Q: The target is BLOC-1 related complex subunit 8.

Target sequence: MGALGVTDKFTESVYVLANEPSVALYRLQEHVRRSLPELAQHKADMQRWEEQSQGAIYTVEYACSAVKSLVDSSVYFRSVEGLLKQAISIRDHMSTSAQGHSQEKPSPPPSVA

Starting minibinder: PSELERELRAMVRAADRLIARWRRALRRLPPDSPLAREVRRLIGAIIRMRRRIAELLEEHIEYEAEAARAAS

Folding the sequences together gives this model.
């Protein structure tokens, strides 16, 4: 029992380390373990972006439709100015909502463009 | 295993839907406006996240395949 147990344990340890199924399963488990926190972070980012944008997208689309209708008509001076100010306010609220402080931007600008 | 894959695929689809909504709104904005610039920046952030999620999905599929081969 003792001598066989020691030899079997060493052989089992070498077999496990050299056994491709055990290594592959370990690597899969490690990938899952690392991926779950990253996925949770991305889910939180997605929820934040959806919350920030749920009213902003709708308001932008509405404001643009209203501006287009006014431009297509012959009456549009003061109304166009008002809608542009509203659109600027929406942009400012998007920035403020992302951080809570309007001066500190929570995300870098997409300067790659 | 298939639970993580399902979640990753769902996230890619959700990101694609959100990108499409913002792109539709962007087409209606003056291209040189400050608001259009901010919308393009937001779209870019969502695209970068989508790409990362797609990479995790491909890695997950590869690890599952490796484990399946090793078990056979």
């Amino acid at each position: 029992m003792g001598a066989l147990g020691v030899t079997d344990k060493f052989t089992e340890s070498v077999y496990v380390l050299a056994n491709e199924p055990s290594v592959a399963l370990y690597r899969l488990q490690e990938h899952v373990r690392r991926s779950l926190p990253e996925l949770a972070q991305h889910k939180a980012d997605m929820q934040r972006w959806e919350e920030q944008s749920q009213g902003a997208i709708y308001t932008v689309e509405y404001a643009c439709s209203a501006v287009k209708s006014l431009v297509d008509s012959s009456v549009y001076f003061r109304s166009v100015e008002g809608l542009l100010k509203q659109a600027i306010s929406i942009r400012d609220h998007m920035s403020t909502s992302a951080q809570g402080h309007s001066q500190e931007k929570p995300s870098p600008p997409p300067s790659v463009a | 295993p298939s639970e993580l894959e399902r979640e990753l695929r769902a996230m890619v689809r959700a990101a694609d839907r959100l990108i499409a909504r913002w792109r539709r709104a962007l087409r209606r904005l003056p291209p040189d406006s400050p608001l259009a610039r901010e919308v393009r920046r937001l779209i870019g952030a969502i695209i970068r996240m989508r790409r990362r999620i797609a990479e995790l999905l491909e890695e997950h599929i590869e690890y599952e395949a490796e484990a399946a081969r090793a078990a056979s």

A: Every structure and outcome here comes from prediction, with no binding measured.

Q: Does Leu42→Tyr make the binder stick better to the target?

A: No, predicted binding stays roughly where it was. Leu42, in the binder's second helix, rests against target Trp49. Tyrosine keeps that contact and adds a hydrogen bond to target Gln52, with no evident benefit. The starting design remains the baseline.

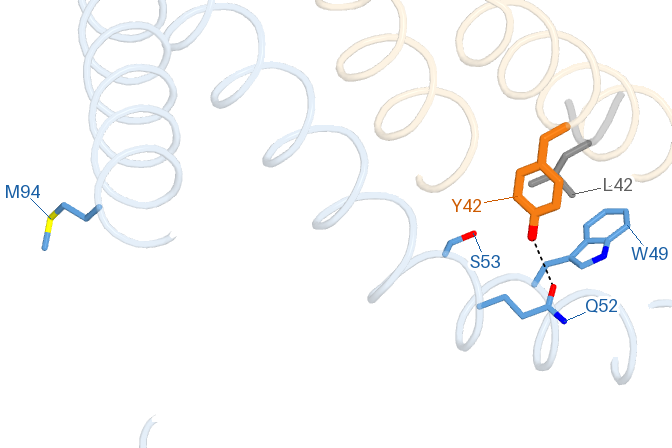
Leu42→Tyr near target Trp49, Gln52 and Ser53, with the old side chain gray, the new one orange and target residues blue. The close-ups each come from a single predicted structure, whose polar contacts are dashed; the text counts only contacts that most of the models share.

Q: Does the mutant with Arg52→Tyr and Leu56→Lys bind more tightly or more loosely than the baseline?

A: More loosely, by prediction. Both original second-helix residues touch target Glu38, and Arg52 forms a salt bridge with it. Tyrosine cannot supply that charge, and lysine replaces a hydrophobic contact, but the mutant's placement is uncertain and neither substitution can be blamed alone.

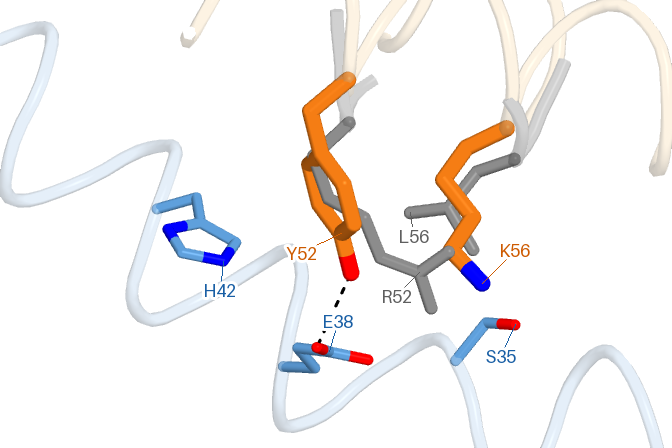
Arg52→Tyr and Leu56→Lys beside target Ser35, Glu38 and His42.

Q: What happens to binding with Glu38→Phe in the binder?

A: Predicted binding decreases. The binder's Glu38, in the second helix, has no stable contact with the target, and the phenylalanine cannot be placed reliably. The contacts do not explain the drop.

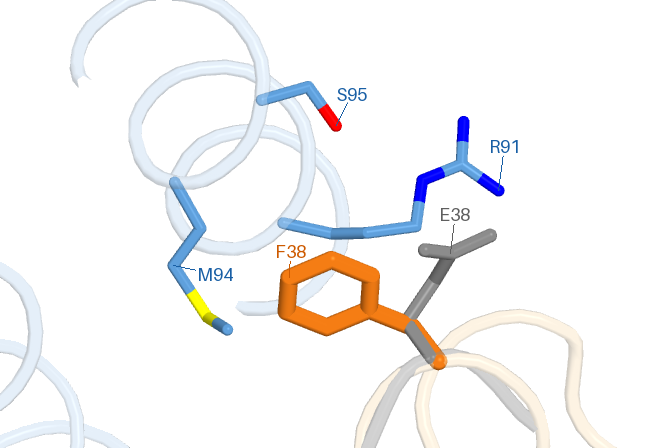
Glu38→Phe laid onto the baseline pose, with target Arg91, Met94 and Ser95.

Q: Relative to the baseline, is the mutant with Arg21→Lys and Arg28→Gln tighter or looser?

A: Neither; predicted affinity about matches the baseline. In the first helix, lysine lies against target Ile57 just as Arg21 does. Arg28 touches target Cys64 and hydrogen-bonds to Ser65, whereas glutamine only grazes Glu61 and Cys64. That hydrogen bond appears dispensable.

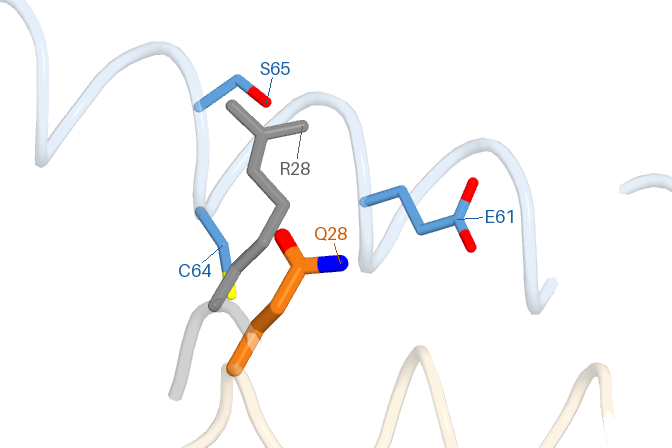
Arg28→Gln near target Glu61, Cys64 and Ser65.

Q: Would the binder bind better or worse after Leu35→Ala?

A: Neither, it is expected to be similar. Leu35, early in the second helix, leans on target Arg91. Where the alanine sits is uncertain, but the larger side chain seems to contribute little.

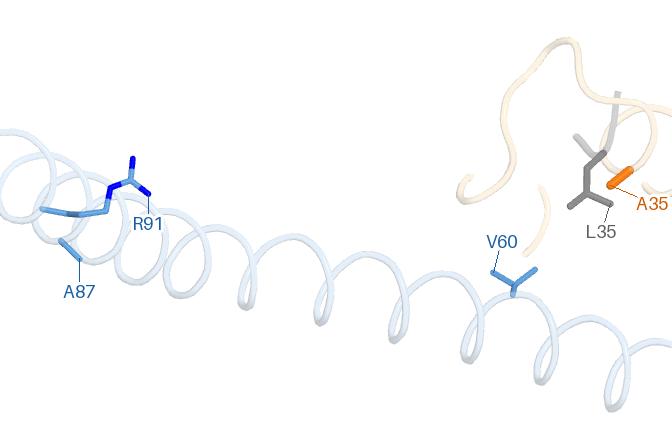
Leu35→Ala with target Val60, Ala87 and Arg91.

Q: What is the consequence of Leu35→Ala together with Met49→Gly for target engagement?

A: Probably weaker engagement, the prediction says. Besides the Leu35 contact with target Arg91, this removes a second-helix methionine nestled against target His42, Met46 and Trp49. The new pose is unreliable. Since Leu35→Ala alone changes little, suspicion falls on the glycine, which has no side chain and tends to destabilize helices.

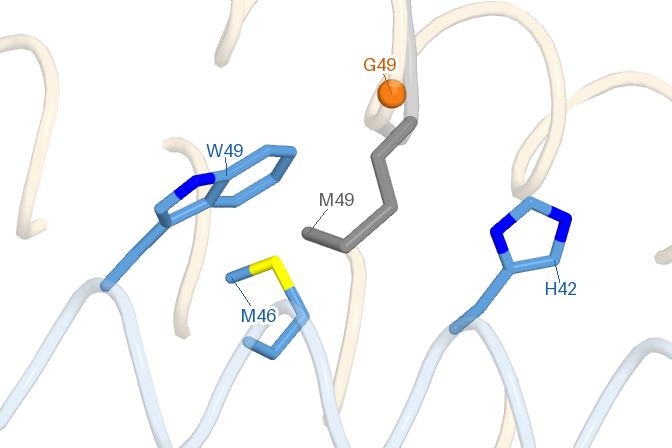
Met49→Gly opposite target His42, Met46 and Trp49.

Q: Does Met49→Asn improve binding?

A: No, modelled binding stays about level. Asparagine is shorter and more polar, and whether it keeps methionine's contacts with target His42, Met46 and Trp49 is unclear. Methionine itself therefore seems optional, and glycine's trouble may be flexibility or having no side chain at all. The baseline is still the starting design.

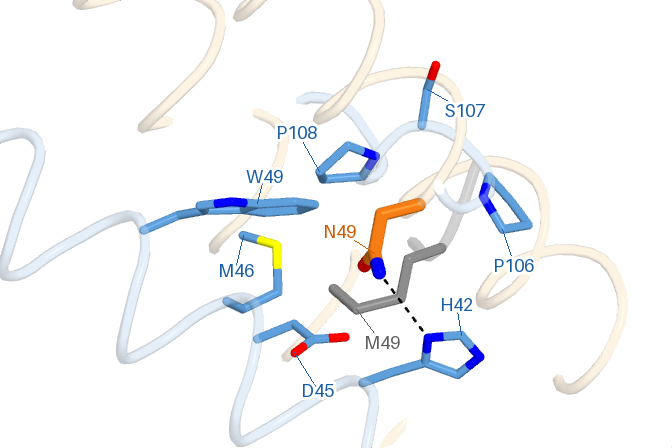
Met49→Asn with target residues including His42, Asp45, Met46 and Trp49.

Q: Does the Arg40→Lys mutant hold the target more tightly or more loosely?

A: Neither; it is predicted to bind about as well. Arg40, in the second helix, makes no lasting target contact. The mutant's pose is uncertain, but little change is plausible for a swap that preserves charge away from the interface.

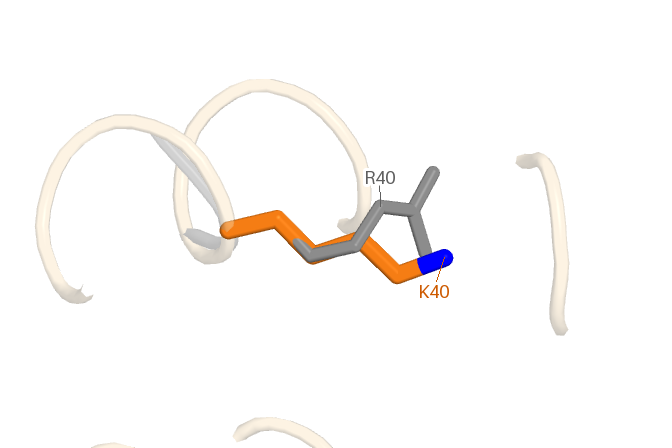
Arg40→Lys laid onto the baseline pose, with no target residue close enough to draw.

Q: What does Leu42→Ile do to binding?

A: Predicted binding increases, and this mutant becomes the baseline. Isoleucine meets target Trp49 as leucine does, and binder Glu7 gains packing against target Lys43. Given that tyrosine brings no gain here, a compact side chain branched near the backbone may fit the indole ring better, though the contacts do not establish that.

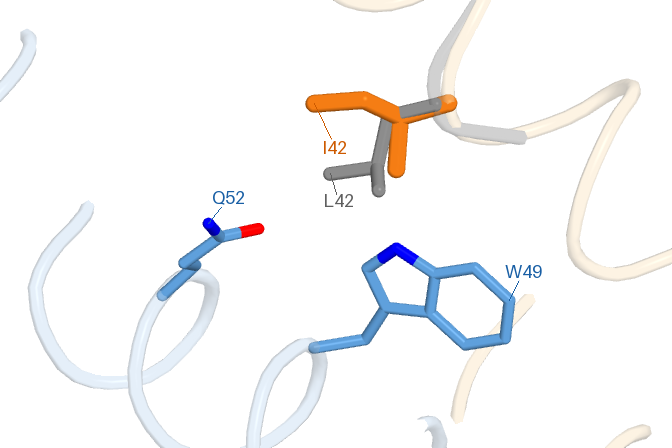
Leu42→Ile beside target Trp49 and Gln52, with the old binder laid onto the new pose.

Q: Against this baseline, is the mutant with Ala45→Gly and Ala70→Val tighter or looser?

A: Looser, as modelled. Ala45, in the middle of the second helix, touches target Trp49, while Ala70, at its end, touches target Pro21. Glycine removes a methyl group and valine adds bulk, and both favor helices less than alanine. With no dependable pose, either could be responsible.

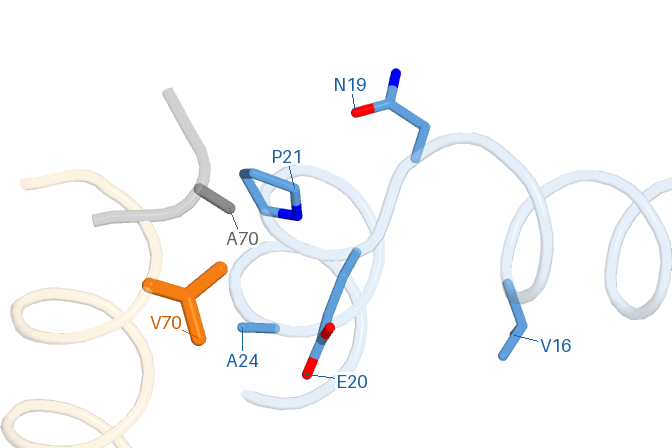
Ala70→Val near target Asn19, Glu20, Pro21 and Ala24.

Q: Would binding be better or worse after Ala14→Arg and His60→Thr?

A: Far better, according to the prediction, and both substitutions join the baseline. In the first helix, Ala14 touches only target Met46; arginine keeps that contact and reaches target Glu50 to form a salt bridge, while binder Arg21 loses its own bridge to that glutamate. In the second helix, threonine hydrogen-bonds to target His31, where His60 only packs. Binder Ala15 also gains contact with Met46. Both new polar interactions could help, and this mutant cannot separate them.

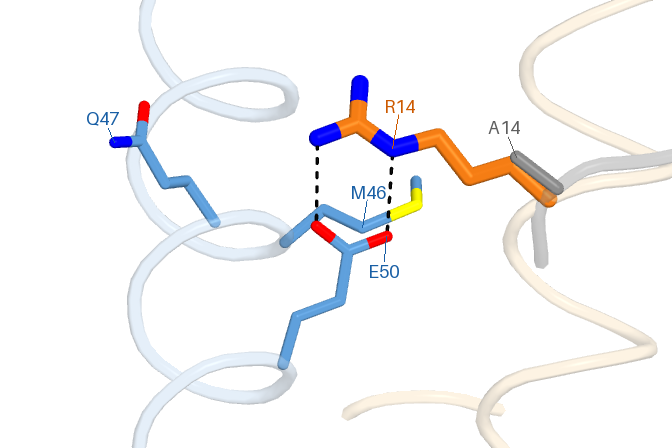
Ala14→Arg with target Met46, Gln47 and Glu50.

Q: How would Glu38→Tyr in the binder affect engagement?

A: Probably no change in predicted engagement. Neither glutamate nor tyrosine holds a consistent target contact. Phenylalanine fares worse here, but on an earlier baseline, so the difference cannot be assigned to tyrosine's hydroxyl.

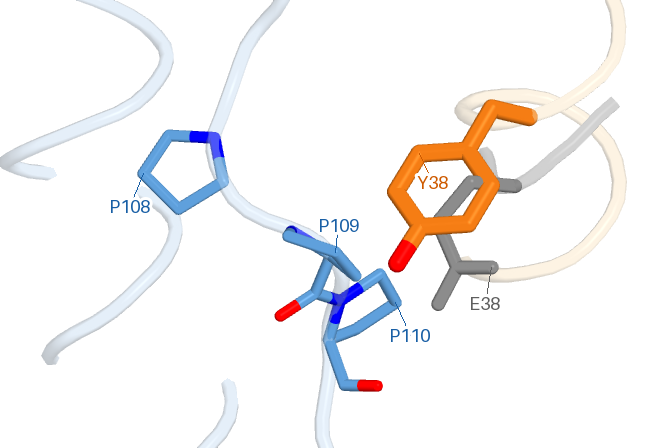
Glu38→Tyr near target Pro108, Pro109 and Pro110.

Q: Do Ile42→Met and Ile53→Lys together make the binder stick better?

A: No, they make predicted binding worse. Methionine still touches target Trp49. Ile53, also in the second helix, lies against target His42, and lysine reaches both His42 and Met46. Elsewhere, binder Leu4 and Leu18 gain contacts, while Arg21 loses a hydrogen bond to target Ser53. Losing isoleucine's shape at position 42 or putting a charge beside the hydrophobic Met46 could each be costly.

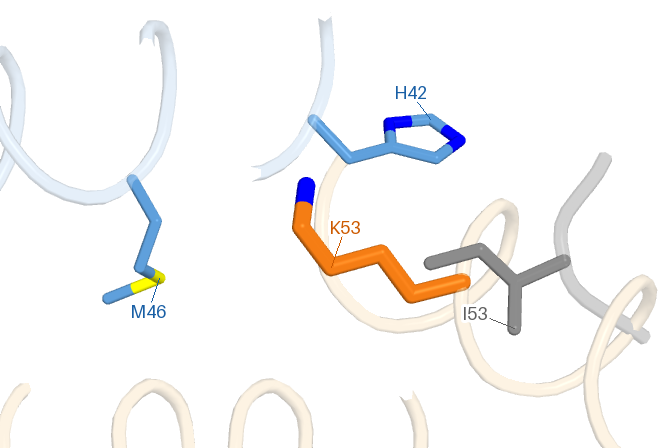
Ile53→Lys beside target His42 and Met46.

Q: Does the Arg28→Met mutant bind more tightly or more loosely than the baseline?

A: Neither; the prediction is about even. Arg28 now rests on target Val60, and methionine touches both Val60 and Cys64. Together with the earlier glutamine mutant, this suggests that the end of the first helix needs no positive charge. The baseline keeps its arginine.

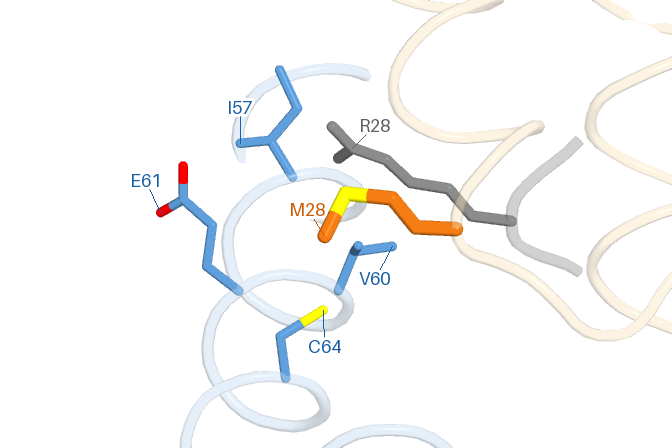
Arg28→Met with target Ile57, Val60, Glu61 and Cys64.

Q: What happens to binding if Trp22→Met is introduced?

A: Modelled binding increases, making this the new baseline. Trp22, in the first helix, covers target Gln52, Ser53 and Ala56, whereas methionine settles against Ser53 and Ile57. Binder Leu4, Leu18 and Ala25 gain contacts with target Leu39, Ser53 and Val60 respectively, although Met11, Arg14 and Ala15 each give up some packing. A slimmer, flexible side chain may let the helices seat together better.

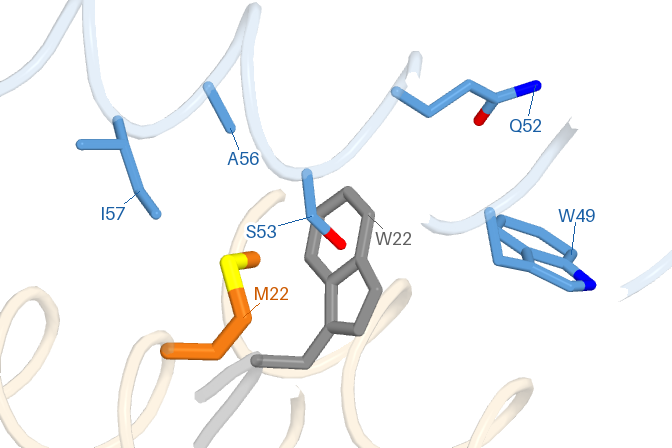
Trp22→Met near target Gln52, Ser53, Ala56 and Ile57.

Q: Relative to that baseline, is the Arg14→Met mutant tighter or looser?

A: Much looser, by prediction. Arg14 lies along target Met46 and pairs with Glu50. Methionine cannot form the salt bridge and only brushes Met46, and binder Met11 loses its contact with Met46 too. A few new contacts elsewhere do not compensate. This single substitution shows how much the modelled interface depends on Arg14, most likely through its charge and reach.

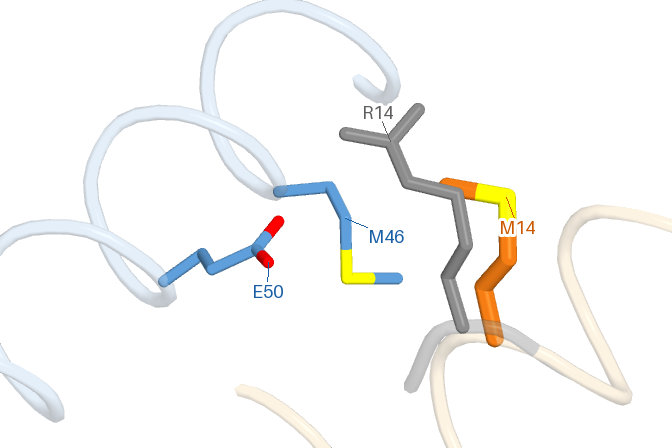
Arg14→Met with target Met46 and Glu50.

Q: Would the binder do better or worse after Met22→Arg?

A: Neither, predicted binding is similar. Arginine keeps methionine's contact with target Ile57 and hydrogen-bonds to Ser53, Gln54 and the backbone of Glu50. Binder Arg21 exchanges its hydrogen bond to Gln54 for a salt bridge with target Glu61. The added polar bonds may only repay the cost of shedding water. Both long, flexible side chains seem to suit this spot, and Met22 stays.

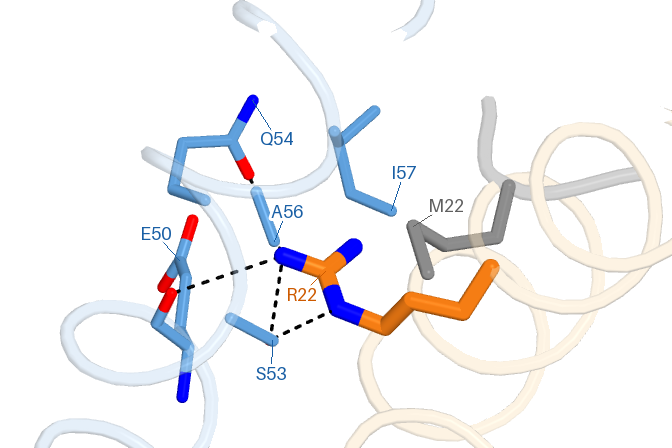
Met22→Arg among target Glu50, Ser53, Gln54 and Ile57.

Q: What consequence does Ala25→Gly have for engagement?

A: Probably weaker engagement in the prediction. Ala25, in the first helix, sets its methyl group against target Val60, and glycine keeps no regular contact. Binder Leu18 and Met22 also come away from target Ser53 and Ile57, despite gains in the second helix. The missing methyl and a more flexible backbone plausibly loosen this stretch.

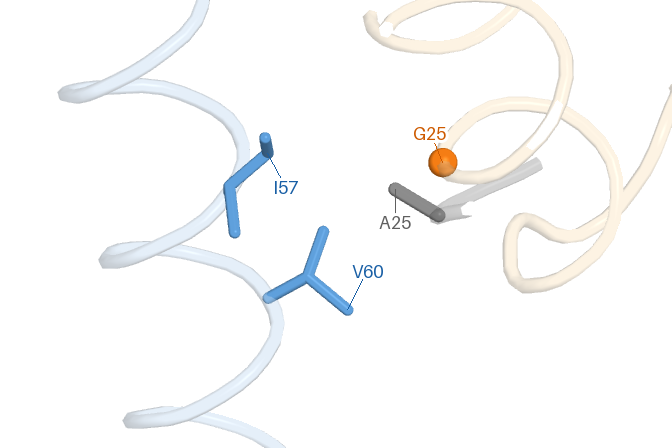
Ala25→Gly opposite target Ile57 and Val60.

Q: Which design is best overall?

A: The one carrying Ala14→Arg, Trp22→Met, Leu42→Ile and His60→Thr. It is predicted to bind far better than the starting design, with a confidently modelled interface.

Final sequence: PSELERELRAMVRRADRLIARMRRALRRLPPDSPLAREVRRIIGAIIRMRRRIAELLEETIEYEAEAARAAS

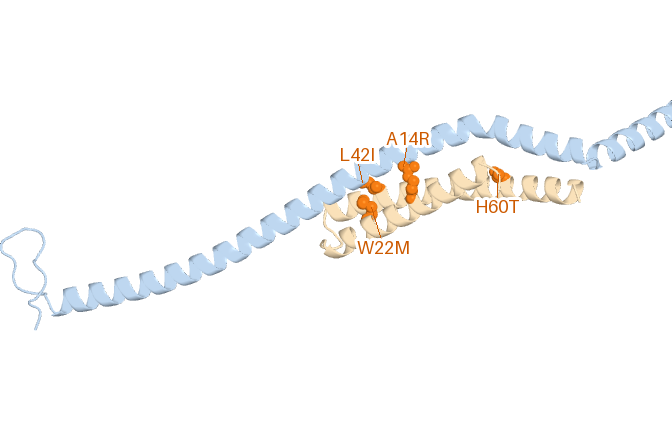
The final complex, with the target pale blue, the binder pale orange and the side chains that differ from the start as orange spheres.

Q: What does this target want from a binder?

A: The predictions favor two helices lying along the target's helical stretch from about Pro21 to Cys64. The clearest preference is for arginine at binder position 14, packing on target Met46 and pairing with Glu50. Further along, they favor a long, flexible side chain at 22, methionine or arginine, against target Ser53 and Ile57, and alanine at 25 against Val60.

In the second helix, they favor hydrophobic packing around target Trp49, with isoleucine at 42 supported by Ala45, Ile46 and Met49, though asparagine is tolerated at 49. Binder Thr60 offers a hydrogen bond to target His31, but its separate value is unknown. So is that of the salt bridge from binder Glu7 to target Lys43, and of the packing by binder Leu4, Met11, Leu18 and Tyr63.

The predictions argue against losing Arg14, returning to tryptophan at 22, or putting glycine in the contacting helices. They also suggest caution with binder Arg52, Ile53 and Leu56, near target Glu38 and His42, although those are only changed in paired substitutions. The changes tried at binder positions 28, 35, 38 and 40 bring no gain, and an extra hydrogen bond does not by itself mean tighter predicted binding.